# Designing a minibinder for an HxlR family regulator

The target is a DNA-binding transcriptional regulator of the HxlR family from Pseudonocardiaceae, possibly a single domain of it.

Target sequence: MTGRTYGQFCGVARALELVGERWSLLVVRDLLLGPKRYTDLRQTLPKIPASILSARLNELEQAGVIRRRVLPQLDAAVVYELTEYGNELEPIMLQLGLWGARSLGEPGMDDVFTLDSAILSLYTTFRPEYAAGAHVTYEVHYGNMVVHAMVDDGMLKVAEGAYPDADLVIVPMGSIKPMLAGEMTPRQALDSGAVRVTGSPELLTRFAEMFRIPPAPARVAGLAVR

Starting binder sequence: MISYNTLFSYLINKELNRFEEYLKYSGVPYTEEDIEKLERKLKKILREFLAAGFQDEDMPELRRKMAQATDEEFRELVKRYKAQQ

This is the structural model for those sequences.
């Protein structure tokens, strides 16, 4: 962080000086939902070189965006977490993720999709204006990873794990993004086998109304698909 | 894009997750009642801000108060565990 500037008197340029290095915002992303150990961050970012991860953590700490915390107990576990200042990036990160998801294509074979990303994607795509008066619990399977989303009159709570007696269990056979983006209707998803459900199929239609990704512009959509 | 209702629910759940992660990483045992106690404290803090007429500029202080409550509860559970050893 220190010693490098853009020579621009600009809040955007300053933000880039603090969090604009390669990998930096992905580290911030992985701390949004709570503290992580160094080894946990290595697992969610498997392509980052160890020396680069260490450098990014030091830089973010010096910028006051994250802190290192030694937790009290026998092993004195060291975790990284967002500071109060770093947590102010959260709404920005959620909006940036939604913006980027508009042109997101099919996942590659080796692409990483984590529990945190699954939880965050439901929060960022949630449209409370379509959830007024709704009282429904969804269980969503991302392969072996399971989350549940509780919708209560425009309020959303997302957590890890199955939910006993969920109103609908949703099992996408690939990415759920095409349905959330309106690229595939819920009926098309069911008929094609792209999504399987346990429970009332009408609740899948309600799910797609409440969790949405805005479409990309036509030019960018061609790039995202191909 | 995120409504205040979604944001407030998200913030409470984030603090509860941070609390639970602290306990797990520290090896400190906890129960569902311990989580529920913190949740009640966080909801009380939120209600106080809402009753005072919440504005966008109140968000940093709300986050600070919630984080302080989480840190205090974590310290109390660590203290309880050490007293039982």
């Amino acid at each position: 962080m220190t010693g490098r500037t853009y020579g621009q008197f600009c809040g955007v340029a300053r933000a880039l000086e603090l969090v604009g290095e390669r990998w930096s915002l992905l580290v911030v992303r992985d701390l949004l939902l709570g503290p992580k150990r160094y080894t946990d961050l290595r697992q969610t970012l498997p392509k980052i070189p160890a020396s680069i991860l260490s450098a990014r953590l030091n830089e973010l700490e010096q910028a006051g965006v994250i802190r290192r915390r030694v937790l009290p107990q026998l092993d004195a576990a060291v975790v990284y977490e967002l500071t109060e200042y770093g947590n102010e990036l959260e709404p920005i990160m959620l909006q940036l993720g939604l913006w980027g998801a508009r042109s997101l294509g099919e996942p590659g074979m080796d692409d990483v999709f984590t529990l945190d990303s699954a939880i965050l994607s439901l929060y960022t795509t949630f449209r409370p204006e379509y959830a007024a008066g709704a009282h429904v619990t969804y269980e969503v399977h991302y392969g072996n990873m399971v989350v549940h989303a509780m919708v209560d009159d425009g309020m959303l709570k997302v957590a890890e794990g199955a939910y006993p007696d969920a109103d609908l269990v949703i099992v996408p056979m690939g990415s759920i993004k095409p349905m959330l983006a309106g690229e595939m209707t819920p009926r098309q998803a069911l008929d094609s086998g792209a999504v399987r459900v346990t429970g009332s199929p009408e609740l899948l239609t309600r799910f797609a109304e409440m969790f949405r990704i805005p479409p990309a512009p036509a030019r960018v959509a061609g790039l995202a698909v191909r | 894009m995120i409504s205040y209702n979604t944001l407030f629910s998200y913030l409470i759940n984030k603090e509860l997750n941070r609390f639970e992660e602290y306990l797990k990483y520290s090896g400190v045992p906890y129960t569902e009642e311990d989580i529920e106690k913190l949740e009640r404290k966080l909801k009380k803090i939120l209600r106080e801000f809402l009753a005072a007429g919440f504005q966008d500029e109140d968000m940093p202080e709300l986050r600070r108060k919630m984080a302080q409550a989480t840190d205090e509860e974590f310290r109390e559970l660590v203290k309880r565990y050490k007293a039982q050893q």

All structures and binding effects described here are computed, not measured.

## The surface around target P35 and P72

Round 1. Binder V78, in helix 3, rests against target P72. What does the replacement V78I do?

Result: Predicted binding is essentially unchanged, and V78 stays. The larger isoleucine only grazes P72, so its extra carbon seems to find nothing to fill.

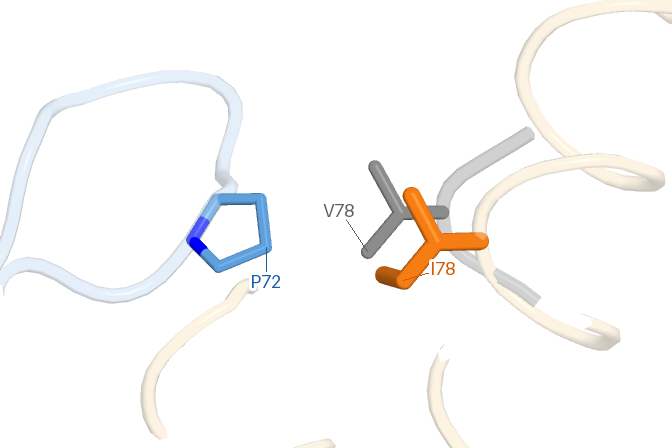
V78I beside target P72, with the old side chain gray, the new one orange and target residues blue. In every panel, a dashed line is a polar contact in that particular model; some don't hold up in repeat predictions, and the text doesn't count them.

Round 2. In binder helix 1, N13 hydrogen-bonds to target Y123 and touches K157, while Y25 lies against target P35, R37, L71 and V79 and hydrogen-bonds to D40. In helix 3, P60 has no steady partner and R64 meets target E84. How do N13D, Y25S, P60K and R64Q fare together?

Result: They bring a large predicted loss and are discarded. The binder can no longer be placed reliably. Removing the well-connected Y25 ring is a plausible cause, but this round cannot separate the replacements.

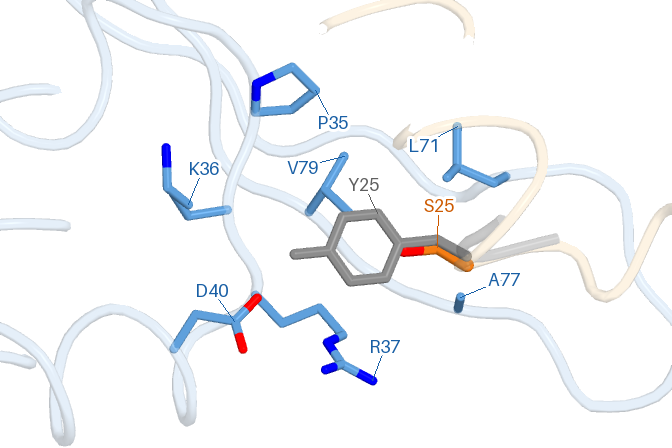
Y25S among target P35, R37, D40, L71 and V79.

Round 3. What happens with Y25D alone, at the tyrosine that spans target P35, R37, L71 and V79 and bonds to D40?

Result: The variant ranks far lower, with no dependable binding arrangement, so Y25 stays. Aspartate probably covers too little of this largely nonpolar patch, and its charge may repel target D40.

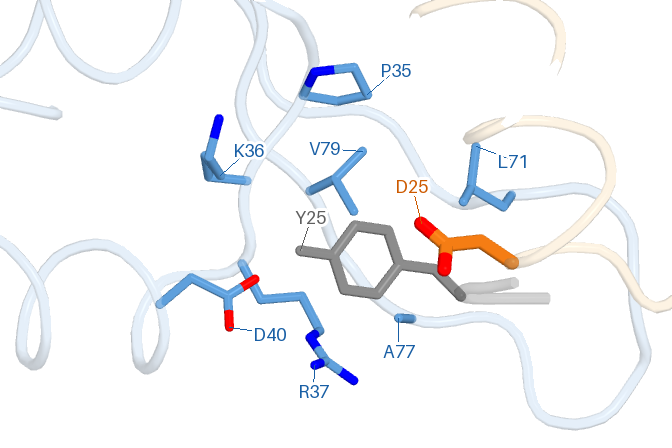
Y25D among target P35, R37, D40, L71 and V79.

## Along binder helix 1

Round 4. Binder N13 bonds to target Y123, and K14 pairs with target E90 while bonding to N87 and the L32 backbone. Binder Y22 contacts target P35, R69, L71 and E81, and S26 touches target Q73. What follows from N13F, K14W, Y22L and S26W?

Result: The set is predicted to impair binding and is dropped. Its contacts are too uncertain to describe. Trading hydrogen-bonding groups for hydrophobic bulk may leave polar target groups unsatisfied, though no single replacement can be blamed.

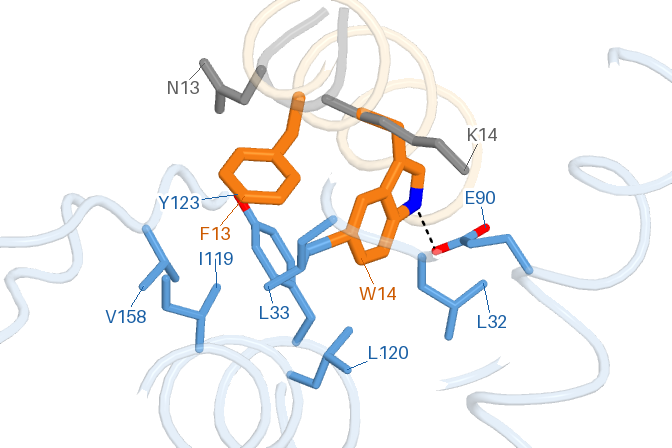
K14W and N13F near target L32, L33, E90 and Y123.

Round 5. Binder Y22 lays its ring against target P35 and L71 and hydrogen-bonds to R69 and E81. How does Y22D compare?

Result: A large loss is predicted, with no reliable placement, and Y22 is retained. Although aspartate could in principle attract target R69, it gives up the ring's surface and may be repelled by E81.

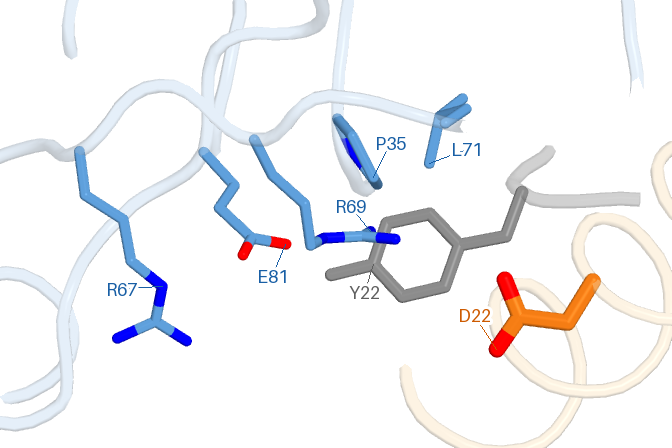
Y22D with target P35, R69, L71 and E81.

Round 6. Binder S26 ends helix 1 against target Q73. What is the effect of S26N?

Result: It ranks lower than the working design and is set aside. Asparagine still touches Q73, but binder Y81 loses that contact, and contacts are both gained and lost near the binder's N-terminus. The larger side chain may shift how the helix sits, but the contacts give no clear explanation.

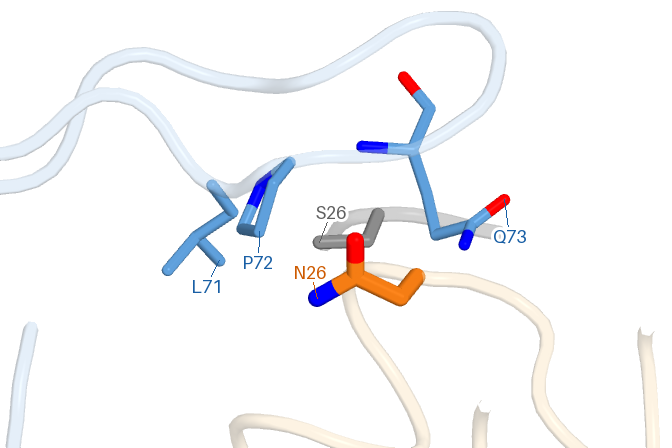
S26N beside target L71, P72 and Q73.

## Binder helix 3 and target E90

Round 7. Binder R63, in helix 3, forms a salt bridge with target E90. What does R63A do?

Result: The replacement is predicted to be tolerated, without a gain, so R63 stays. The bridge disappears, as do binder K14's hydrogen bonds and T6's contact with target F126, while binder I2 picks up target Q95 and T124. These changes may offset one another, or the bridge may contribute little.

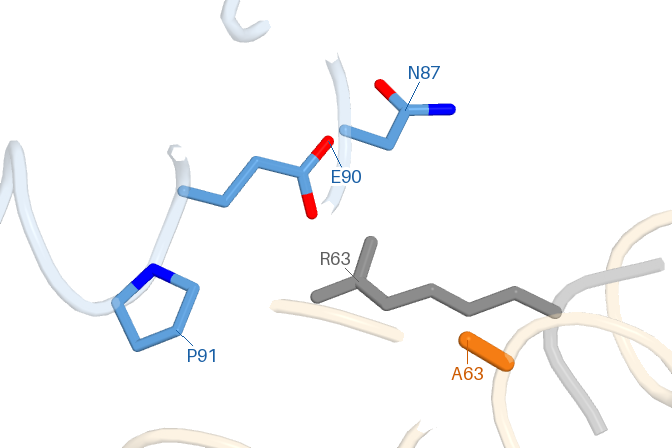
R63A facing target N87, E90 and P91.

## The C-terminal part of helix 1 and its surroundings

Round 8. Binder G27, in the loop just after helix 1, has no steady target contact. How does G27P fare?

Result: It is predicted to be severely damaging, and glycine stays. No trustworthy complex emerges. Glycine can adopt backbone angles that proline cannot, so the replacement probably distorts the turn out of the helix.

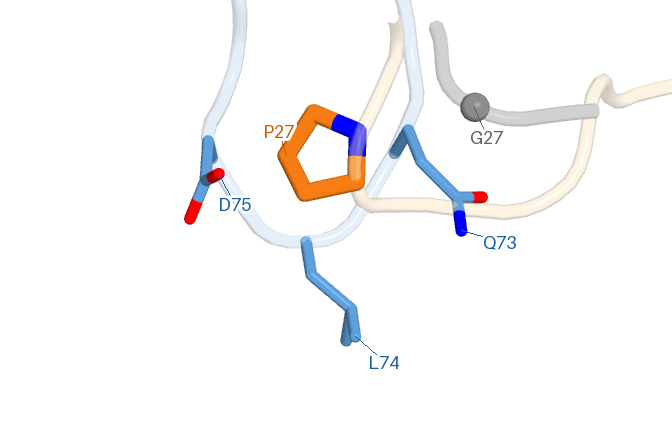
G27P laid onto the earlier design's pose, near target Q73, L74 and D75.

Round 9. Binder E21, in helix 1, leans on target P35. What comes of E21L?

Result: E21L is predicted to improve binding and enters the working design. Leucine covers target G34 as well as P35, although binder I2 and Y81 loosen their contacts elsewhere. A nonpolar side chain likely suits this uncharged glycine-proline stretch better than a carboxylate does.

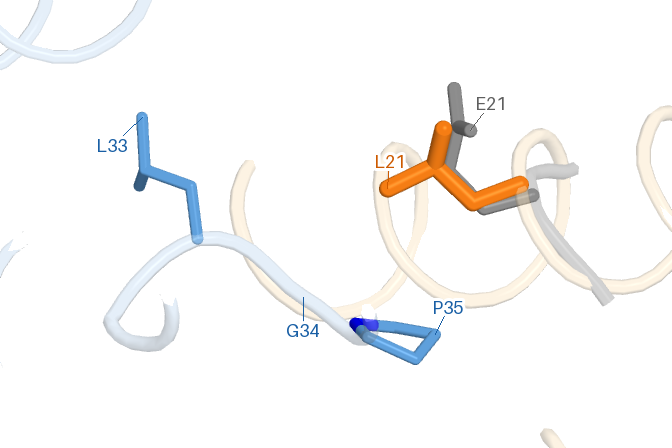
E21L beside target L33, G34 and P35.

Round 10. Binder R18 touches target P35 close to the like-charged R69, and L21 covers target G34 and P35. In helix 3, D71 pairs with target R69 and F74 rests on target P72. What do R18F, L21E, D71N and F74L do together?

Result: This variant ranks far below the working design and is not kept. Its position on the target is uncertain. It undoes the favorable leucine, removes a salt-bridge charge and shrinks the side chain against P72, any of which could contribute, as could R18F.

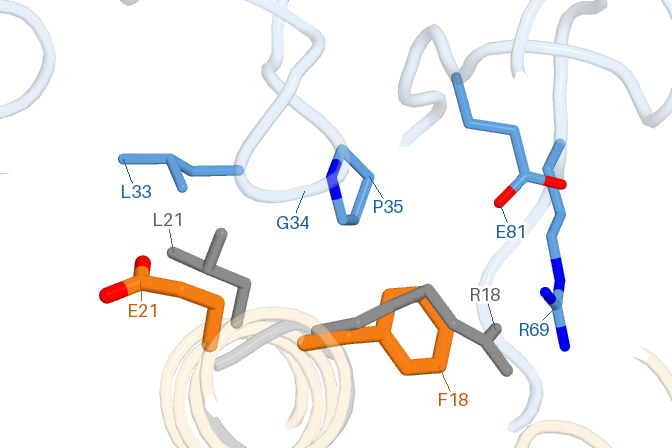
R18F and L21E near target G34, P35, R69 and E81.

Round 11. Binder I2, in the N-terminal loop, brushes target L94, Q95 and Y123. Around target R69, binder R18 sits on P35, D71 supplies a salt bridge, and Y22 bonds to R69 and target E81. How do I2V, R18E, Y22W and D71N compare?

Result: The combination is a predicted loss and is dropped. V2 contacts target P91 and Q95, E18 now lies near the like-charged target E81, and N71 has no partner. W22 touches only R69, without tyrosine's hydrogen bonds. Reversing the charge at position 18 seems to swap one repulsion for another while the surrounding network thins.

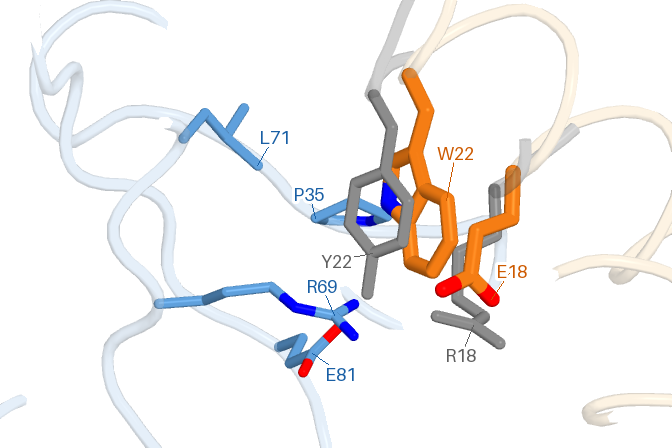
Y22W and R18E with target P35, R69, L71 and E81.

## The patch around target Y123 and the adjoining strand

Round 12. Binder Y10, in helix 1, nestles among target L33, E90, L120 and Y123, with a hydrogen bond to E90. What happens with Y10F?

Result: The predicted gain is large, and F10 joins the working design. The ring keeps its neighbors and adds target L32 and L94. Binder I2 engages target L94 and Q95, while binder K14 loses its hydrogen bonds. In this leucine-rich site, burying a hydroxyl probably costs more than its bond to E90 repays.

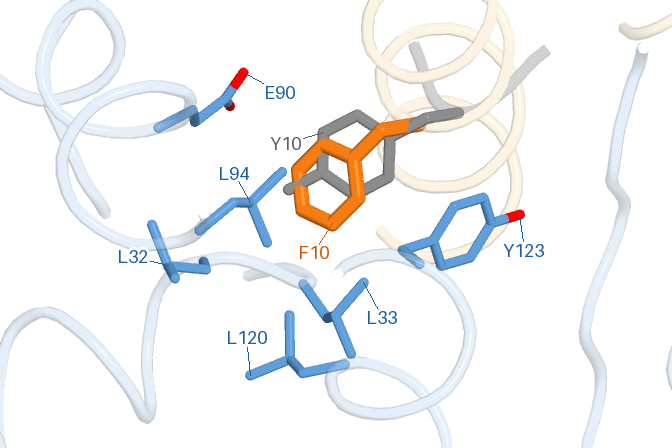
Y10F among target L32, L33, E90, L94, L120 and Y123.

Round 13. In helix 1, binder N5 touches target P128 and M155, and N13 bonds to target Y123 and the V158 backbone. Binder K44, in helix 2, has no steady contact, and K82, in helix 3, skims target Q73. What follows from N5Q, N13Q, K44E and K82R?

Result: Together they are predicted to be advantageous, and all are carried forward. Q5 adds a hydrogen bond to the target G154 backbone. Q13 keeps the earlier bonds and now lies against target I119 and V158. E44 finds no partner and R82 only grazes target P72, so the glutamines' longer reach is the likeliest explanation, though neither is tested alone.

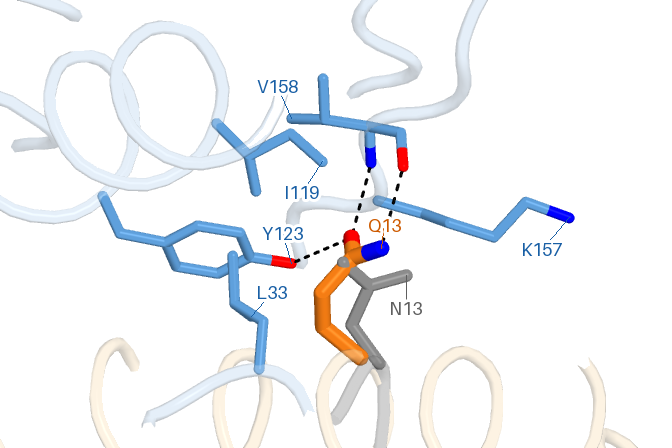
N13Q with target I119, Y123, K157 and V158.

Round 14. Binder L11, in helix 1, makes only glancing contact with target E90. What does L11M do?

Result: The ranking hardly moves, and leucine stays. Methionine is just as marginal against E90, suggesting that this position contributes little directly.

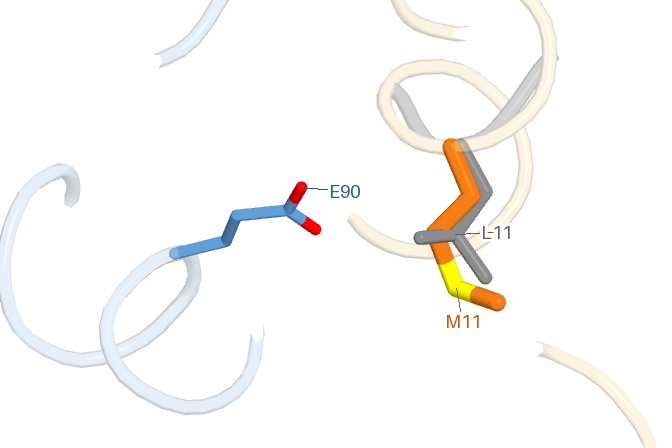
L11M beside target E90.

Round 15. Binder S3, in the N-terminal loop, skims target P128. In helix 1, S9 touches target L156 and bonds to its backbone, L16 brushes target K157, and R18 meets target P35 near R69. How do S3A, S9R, L16Q and R18E fare?

Result: They are predicted to impair binding greatly, and none is kept. No reliable arrangement is found. Arginine may be too large where serine fits against the target strand, but R18E also appears in an earlier losing set, so the cause remains open.

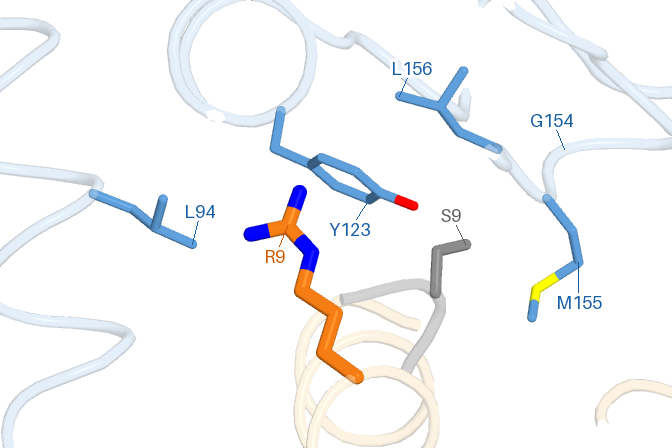
S9R laid onto the earlier design's pose, near target Y123, G154, M155 and L156.

## The rim near target Q73 and E88

Round 16. In the working design, binder S26 at the end of helix 1 hydrogen-bonds to the target P72 backbone. What is the effect of S26A?

Result: Alanine is predicted to be tolerated but no better, so serine stays. A26 gives up the bond and touches target Q73. Given the lower ranking of S26N, small size may matter more here than hydrogen bonding.

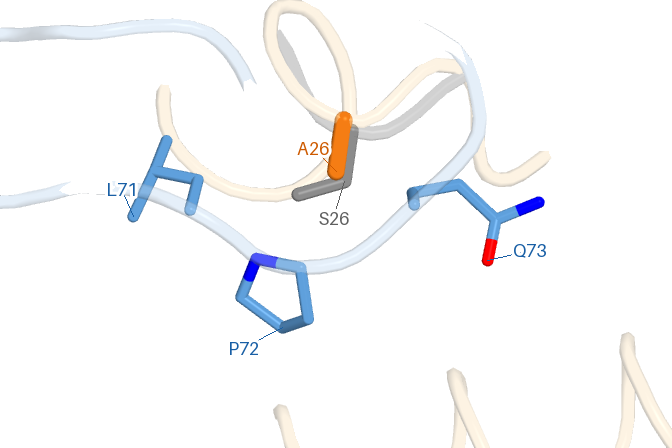
S26A beside target L71, P72 and Q73.

Round 17. Binder P60, in helix 3, lightly brushes target E84. What comes of P60R?

Result: The variant ranks about level with the working design and is not adopted. R60 forms a salt bridge with target E88, while binder R63 no longer rests against target N87. A charge pair exposed to water may offer little net benefit.

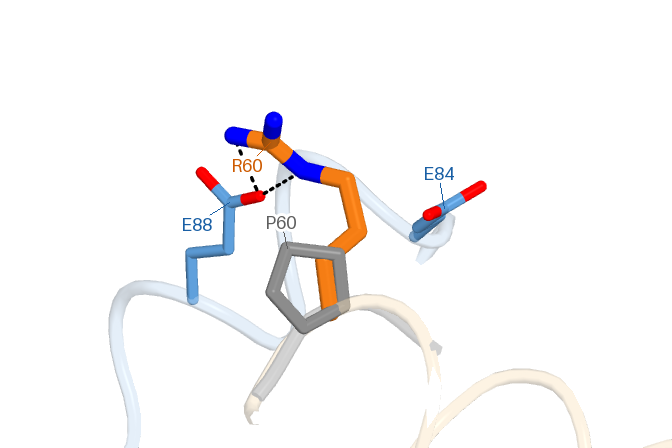
P60R facing target E84 and E88.

## The whole interface

The best design overall is the one from round 13, carrying N5Q, Y10F, N13Q, E21L, K44E and K82R. It ranks far higher than the start, and its interface is predicted with confidence.

Final binder sequence: MISYQTLFSFLIQKELNRFELYLKYSGVPYTEEDIEKLERKLKEILREFLAAGFQDEDMPELRRKMAQATDEEFRELVKRYRAQQ

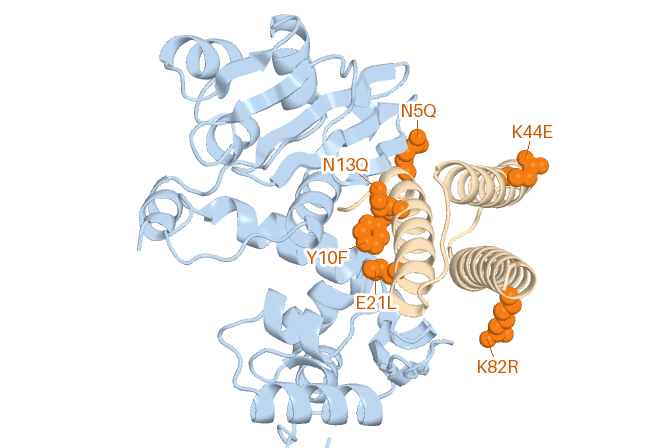
The final complex, with the target pale blue, the binder pale orange and side chains that differ from the start as orange spheres.

The predictions favor a binder whose first helix carries the interface across two patches. At one, position 10 is best served by a fully nonpolar ring: phenylalanine among target L32, L33, L94, L120 and Y123. Beside it, binder Q5, S9 and Q13 hydrogen-bond to the target backbone at G154, L156 and V158, although the glutamines are supported only as part of a group.

At the other patch, the predictions favor leucine at binder position 21 over target G34 and P35, and tyrosines at 22 and 25. Their rings cover target P35 and L71 while they bond to R69, E81 and D40. A small residue at binder position 26 and glycine at 27 suit the end of the helix.

The replacements to avoid, by these predictions, are aspartate at binder position 22 or 25, asparagine at 26 and proline at 27. Bulky replacements at 9, 13 and 14 and changes at 18 are suspect, but appear only in combinations. Adding or removing a salt bridge at binder position 60 or 63 makes little predicted difference, whereas matching nonpolar side chains to nonpolar target surface gives the clearest predicted gains.